Side-chain changes in a nanobody designed against a bacterial NIPSNAP protein

The target was a bacterial protein of the NIPSNAP family. The site addressed by the binder, a nanobody of 118 residues, was an arginine-rich surface formed by helices and neighbouring strands.

Target sequence: MIVEERVYTTVAGGVPRYLDAWNRLGRDVQIEHLGAPLGVFSCDVGDLNTLTFLWPYTSAGERADRRARLMNDPRFSAFRGAVRDLLVSQRNRILLPVQPLSEGNI

Starting nanobody sequence: QVQLQESGGGLVQAGGSLRLSCAASGSTSIFFEMGWYRQAPGKEREFVAAINIYGNAAYADSVKGRFTISRDNAKNTVYLQMNSLKPEDTAVYYCAVDRGDDDVPVYWGQGTQVTVSS

The predicted pose of the binder on its target:
């Protein structure tokens, strides 16, 4: 399993606007192609105006296939268009799970 | 360094047509998605249309059926054919491009004025 962390920095006040557009235009099409994220987080303390998505995949090949389908979907192009003005920078990482905790999750 | 130059703006009467062009320079690679945005005085910039490298286009509801986006990958250029223009289409039109898998950076043009008289 791999996890892609996608961190977006928005303009001031941009996170609520991004999430509004995401809930209306992006959420369903992303979940349809990528599956459910492990989590979506805004920042309460620290780097304000940031939004973090954690996307799990079984492999880099699965990620490539699922993202290619998403990027070719006109519904996602419409979402990307709606939020492009809000985005200032982006930081992505591919994360590998470390050894699981012995008694269970988290 | 990526530079975008819009052209084709101007003054037109309602019901008329204009064709906007945006040429990208300073890049040796093809951009994944190219698009158009517009900003009317006193309003926020809004999405108009985008087209990806596969030729799939998306449009704002307010322009569907009247505007057509296209691209020429050999020229690194995106076009917007604007038909049946209305006074409400009056705005500065900006082109924007990105490289795909990352949603940023987004490269913006300086804009071209479109004025539709009633």
């Amino acid at each position: 399993m791999i996890v892609e962390e996608r961190v977006y920095t928005t303009v001031a006040g941009g996170v609520p606007r991004y999430l509004d557009a995401w809930n209306r235009l992006g959420r369903d099409v992303q979940i349809e192609h990528l599956g459910a994220p492990l989590g979506v987080f805004s920042c309460d303390v620290g780097d304000l105006n940031t939004l973090t998505f954690l996307w799990p995949y079984t492999s880099a090949g699965e990620r490539a296939d699922r993202r290619a389908r998403l990027m070719n979907d006109p519904r996602f192009s419409a979402f990307r268009g709606a939020v492009r003005d809000l985005l200032v920078s982006q930081r992505n990482r591919i994360l590998l799970p470390v050894q699981p905790l012995s008694e269970g999750n988290i | 360094q990526v530079q975008l130059q819009e052209s084709g703006g101007g003054l037109v009467q309602a019901g008329g047509s204009l064709r906007l062009s945006c040429a990208a320079s300073g890049s040796t690679s093809i951009f994944f998605e190219m698009g158009w945005y517009r900003q009317a005085p006193g309003k926020e910039r809004e999405f108009v249309a985008a087209i990806n490298i596969y030729g799939n286009a998306a449009y704002a509801d307010s322009v569907k059926g009247r505007f057509t986006i296209s691209r020429d990958n050999a020229k690194n250029t995106v076009y917007l054919q604007m038909n049946s223009l209305k006074p409400e289409d009056t705005a500065v039109y900006y082109c924007a491009v990105d490289r795909g898998d990352d949603d940023v950076p987004v490269y913006w043009g300086q804009g071209t004025q479109v004025t539709v008289s009633s």

All structures and outcomes here were computed, and none was measured in the laboratory. Residues are numbered sequentially along each chain, not by an antibody scheme.

In the starting model, all three of the nanobody's binding loops, the CDRs, reached the target. E33 in CDR1 and D98 in CDR3 formed salt bridges with target R80 and R84, while CDR2 lay against target M71 and N72. Binder D103 and V104 met the strands, and the nanobody's framework contacted target R17, G81, R84 and D85. Each variant was built from, and compared with, the best design so far, called the incumbent.

A58K, in CDR2, gave a poorer predicted binder than the starting design. The alanine had rested against target S77 and A78, and with lysine the nanobody could not be placed reliably. A long, positive side chain may have fitted badly so close to an arginine-bearing helix.

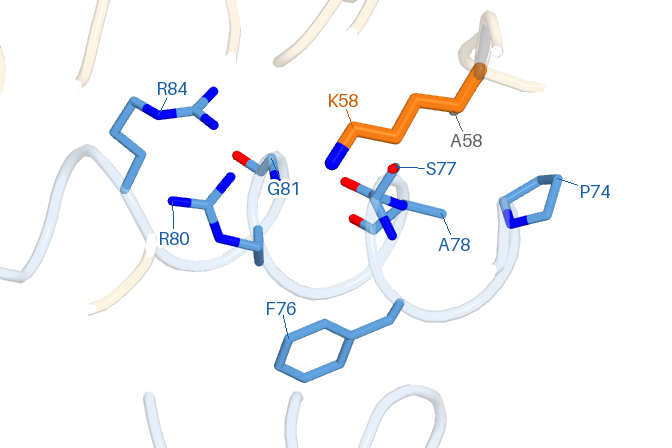
A58K laid onto the earlier pose, with the old side chain gray, the new one orange and target residues, including S77 and A78, blue. In every panel, a dashed line is a polar contact in that particular model; a bond that most other predictions lack is treated as absent in the text.

With E33L, in CDR1, predicted affinity fell sharply. Glutamate had made a hydrogen bond to target S77 and salt bridges to R80 and R84. Leucine can make neither kind of contact, which probably explained the loss, although there was no dependable model of the new complex to inspect.

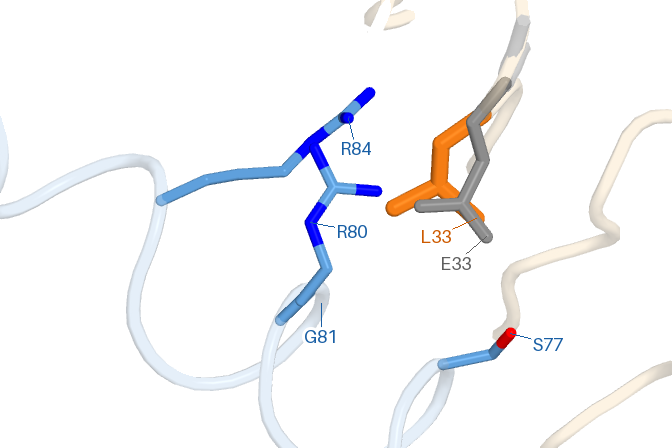
E33L beside target S77, R80, G81 and R84.

N52F, in CDR2, was predicted to be severely damaging. Asparagine had formed a hydrogen bond with the backbone of target M71, whereas the variant's binding position was uncertain. A phenyl ring adds bulk and lacks the amide's bonding groups, and either difference could have mattered.

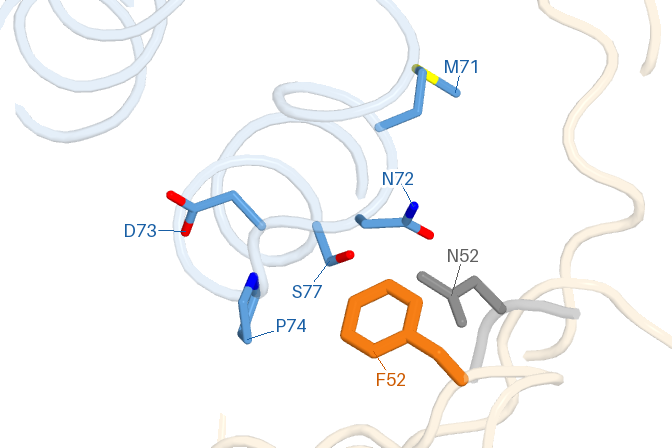
N52F near target M71, N72, P74 and S77.

E33W made a much poorer predicted binder, again without a trustworthy pose. Tryptophan can stack against arginine, but it carries no negative charge. Its large ring apparently could not replace glutamate's pairing with target R80 and R84.

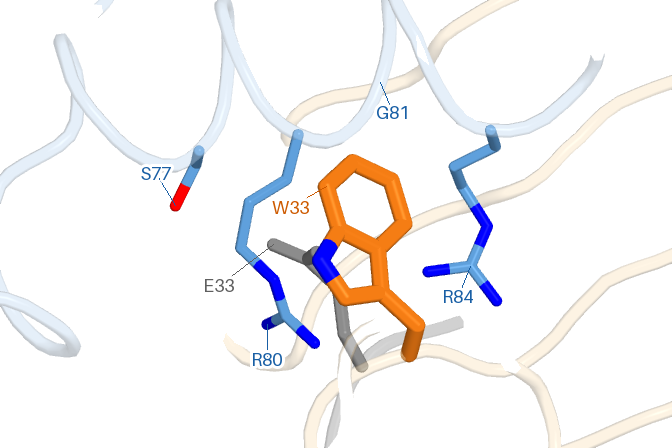
E33W with target S77, R80, G81 and R84.

N52M/D101N, spanning CDR2 and CDR3, lowered predicted affinity greatly. Binder N52 had bonded to the backbone of target M71, and binder D101 had made a salt bridge to target R67 and a backbone hydrogen bond to R6. The variant could not be positioned with confidence. It had given up an amide at one position and a charge at the other, so neither change could be blamed alone.

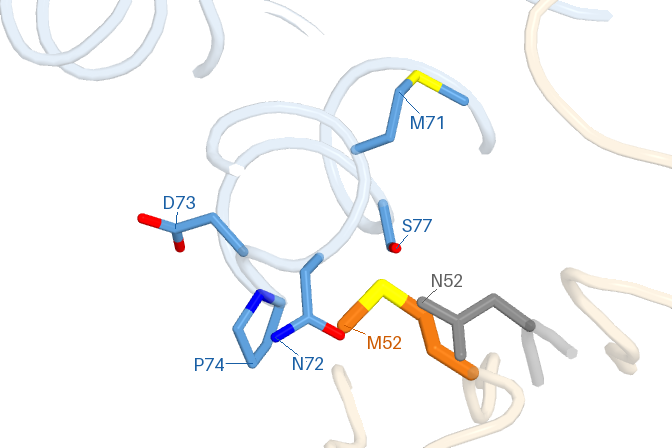
N52M next to target M71, N72, P74 and S77.

Y54K, in CDR2, was predicted to be advantageous, and this variant became the incumbent. Lysine lay against target N72, as tyrosine had. Elsewhere, the backbone of binder F47 gained a hydrogen bond to target D85, while binder E33, Y37 and N56 each lost hydrogen bonding. These contacts offered no clear reason for the improvement.

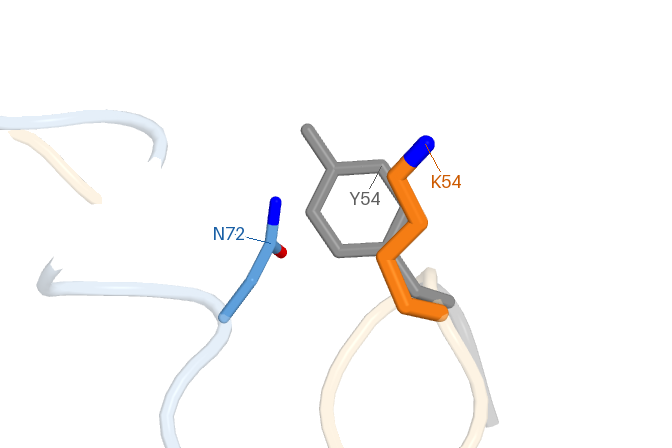
Y54K alongside target N72.

G100Y, in CDR3, was a poorer predicted binder than the new incumbent. Glycine had only grazed target R67 and M71, whereas tyrosine pressed against M71 and hydrogen-bonded to the backbone of A68. Other contacts shifted too, with binder D102 losing its packing against target Q90. The added contacts may have come at the cost of a loop shape that glycine allowed.

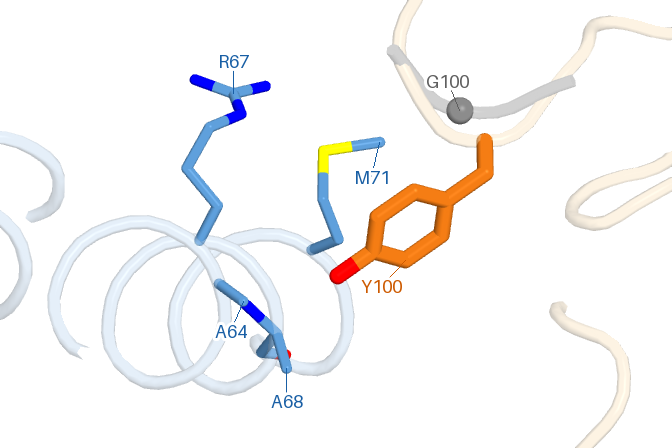
G100Y among target A64, R67, A68 and M71.

N52K/D103E was predicted to be highly damaging, and left the binding arrangement unresolved. Binder D103 had joined CDR3 to target R6 and R80 through salt bridges, and to Y8 and Q90 through hydrogen bonds. Glutamate kept the charge, but may have reached too far for that network. Lysine also replaced the asparagine bonded to target M71, so either change could have been responsible.

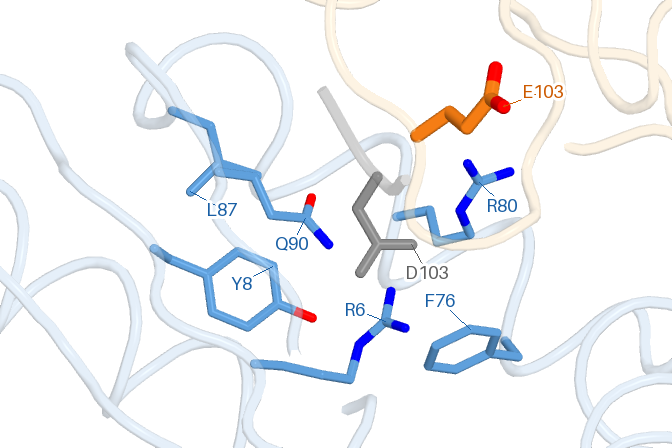
D103E laid onto the earlier pose, with target R6, Y8, R80 and Q90.

Predicted affinity fell with K54T, so lysine stayed. Threonine exchanged packing against target N72 for a hydrogen bond to it, and binder N56 lost its packing against target P74. A new hydrogen bond need not be a net gain, since both partners must give up bonds to water.

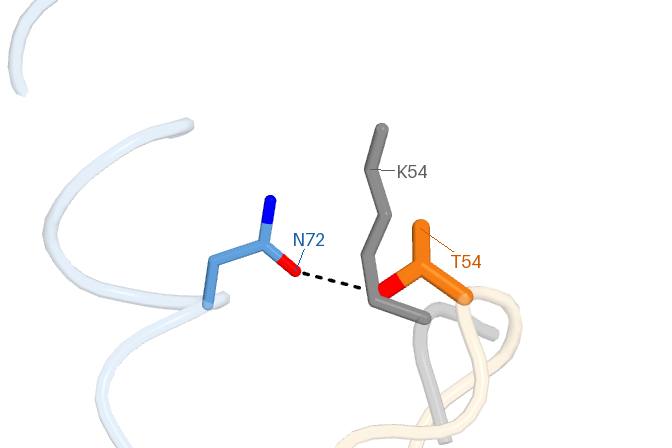
K54T beside target N72.

With N56G, in CDR2, predicted affinity rose, and the change joined Y54K in the incumbent. Asparagine had bonded to the backbone of target N72 and leaned on P74, while glycine made no lasting contact. Binder E33 regained its hydrogen bond to target S77, and framework Y37 and F47 settled against target G81 and A78. Those same gains had appeared with G100Y and K54T, however, so they were not a sufficient explanation. Glycine perhaps relieved strain in the loop.

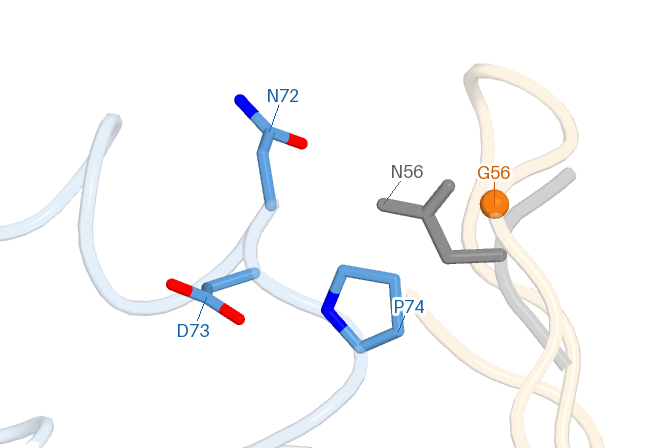
N56G near target N72, D73 and P74.

E33S produced a far poorer predicted binder. Serine scarcely reached target R80 and R84, where glutamate had paired with both and also contacted S77. Together with the leucine and tryptophan variants, this suggested that position 33 needed negative charge at sufficient reach, which neither bulk nor a small polar group supplied.

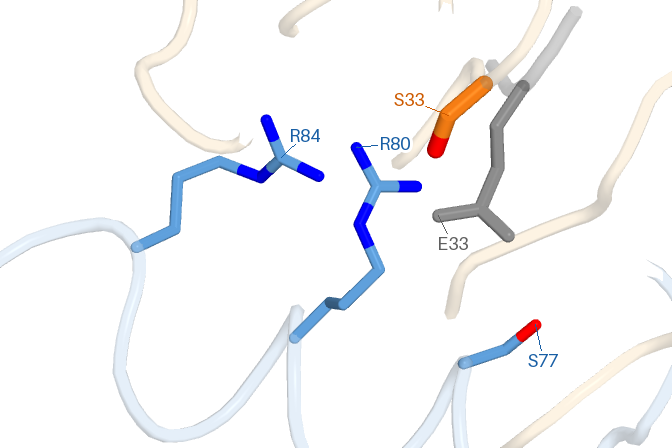
E33S with target S77, R80 and R84.

A58V/D98I was predicted to be damaging. Binder A58 had nestled against target P74, S77 and A78, but valine kept only S77. Isoleucine at 98 merely brushed target R80 and R84, losing aspartate's salt bridges. Binder F47 and D101 gained contacts, apparently too little to compensate, and the effects of the two changes could not be separated.

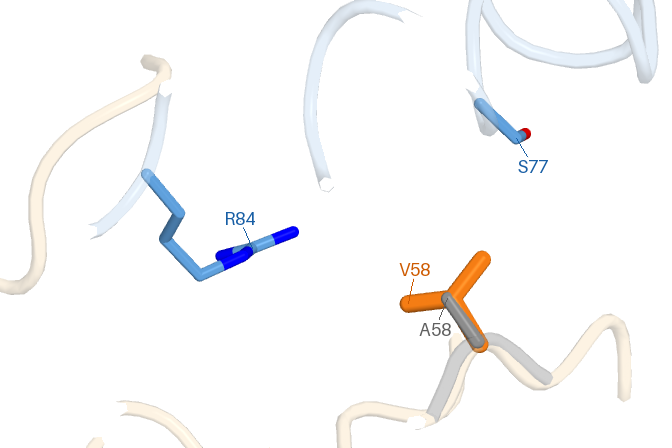
A58V near target S77 and R84, with the old binder laid onto the new pose.

I30S/V104I gave a better predicted binder, and both changes were carried forward. Position 30, in CDR1, had no persistent target contact before or after. In CDR3, isoleucine kept valine's packing against target L87 and S89 and extended it to Q90. Its extra carbon plausibly covered the strand more fully, but neither change was tested alone.

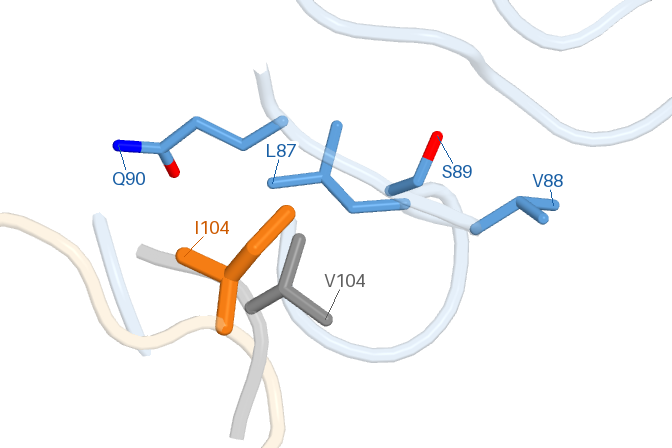
V104I against target L87, V88, S89 and Q90.

D98F brought a steep fall in predicted affinity. Phenylalanine lay against target R84, but aspartate's salt bridges to R80 and R84 were gone, as was the one between binder E44 and target R17. As at position 33, a hydrophobic side chain seemed a poor substitute for an acid facing these arginines.

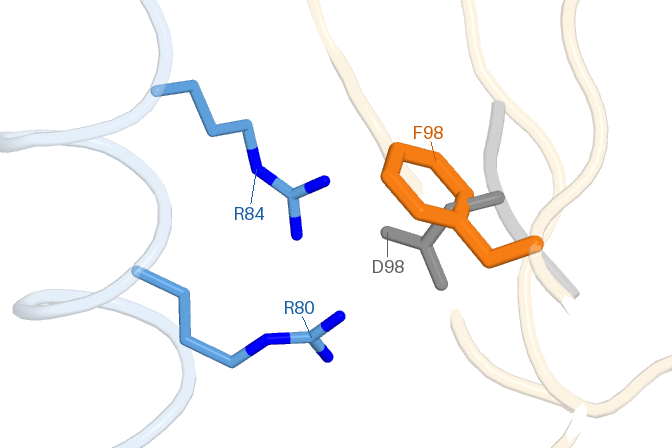
D98F beside target R80 and R84.

A58I was predicted to be strongly damaging. Although larger, isoleucine made only glancing contact with target S77 and G81, in place of alanine's fit against P74, S77 and A78. Binder E33, Y37 and E44 also lost contacts, suggesting that the branched side chain disturbed how the nanobody sat on the helix.

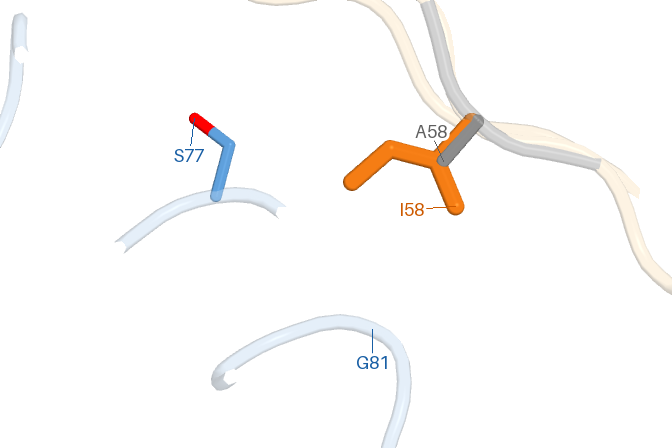
A58I near target S77 and G81, with the old binder laid onto the new pose.

A58G also made a much poorer predicted binder. Without alanine's methyl group, the residue hardly met target P74 and A78 and no longer rested on S77. Since lysine and isoleucine had fared poorly too, the likely reading was a shallow space that alanine filled without crowding.

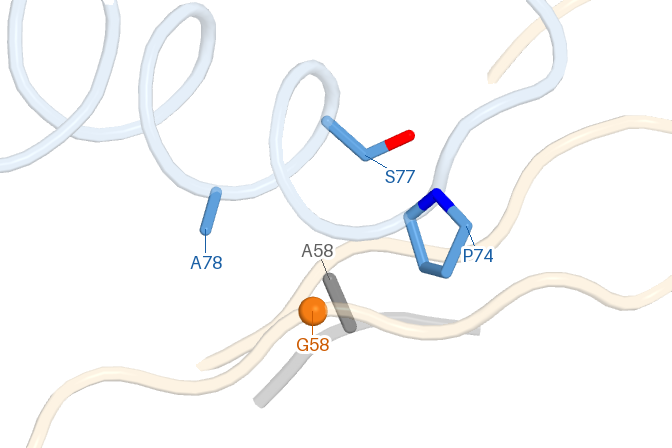
A58G with target P74, S77 and A78.

P105N, in CDR3, raised predicted affinity and was kept. Proline had lain against target R84, whereas asparagine had no stable target contact. The salt bridge from binder E33 to target R84 disappeared, along with the packing of binder R45 against target D85. The contacts did not explain the gain, though releasing proline's backbone constraint may have helped the loop.

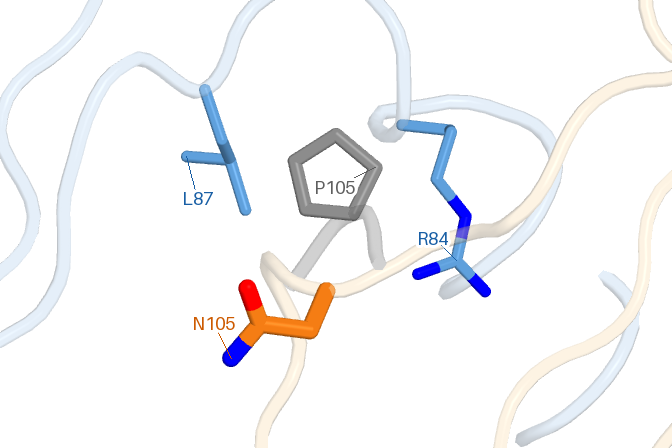
P105N near target R84 and L87.

G100P was predicted to be very damaging. Glycine had lightly touched target M71 and R80, while proline held no steady contact, and the backbone of binder D102 lost its hydrogen bond to R80. Like the tyrosine result, this suggested that CDR3 relied on glycine's small size or backbone freedom here.

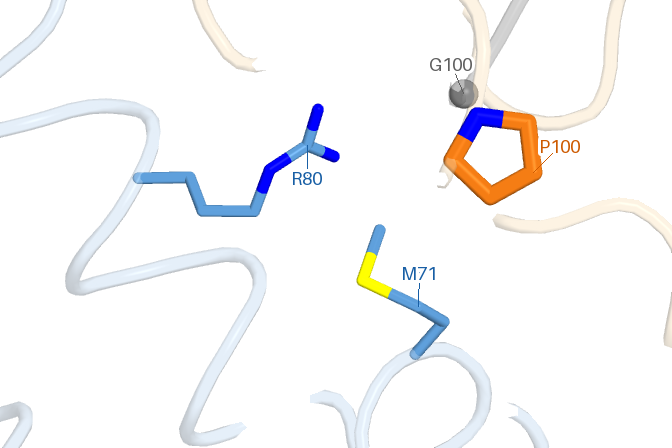
G100P beside target M71 and R80.

The best design overall was I30S/Y54K/N56G/V104I/P105N, a far better predicted binder than the start, with a confidently modelled interface.

Final nanobody sequence: QVQLQESGGGLVQAGGSLRLSCAASGSTSSFFEMGWYRQAPGKEREFVAAINIKGGAAYADSVKGRFTISRDNAKNTVYLQMNSLKPEDTAVYYCAVDRGDDDINVYWGQGTQVTVSS

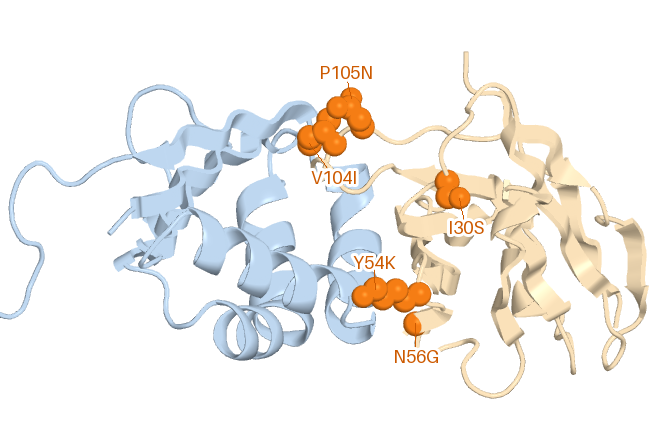
The whole final complex, with the target pale blue, the binder pale orange and side chains that differ from the start as orange spheres.

Against this target, the predictions favored acidic side chains facing the arginines. In the final model, binder E33 paired with target R80, D98 with R80 and R84, and D103 with R6 and R80. Single changes supported the need for E33 and D98, whereas the case for D103 rested on its contacts and a double change. Around this charged core, binder F32 met target M71, and framework Y37, E44, R45, F47 and W108 added packing and salt bridges, though none of these was varied.

The predictions also favored alanine at binder position 58, against the target helix, along with glycine at 56 and 100, asparagine at 52 for bonding to the target backbone, and lysine at 54. Asparagine was preferred to proline at 105, and isoleucine at 104 suited the strand surface, at least in company with S30. The changes to avoid were neutral replacements for the acids at 33 and 98, departures in either direction from alanine's size at 58, large side chains at 52, and bulk or rigidity at 100, even where the new residue made more contact.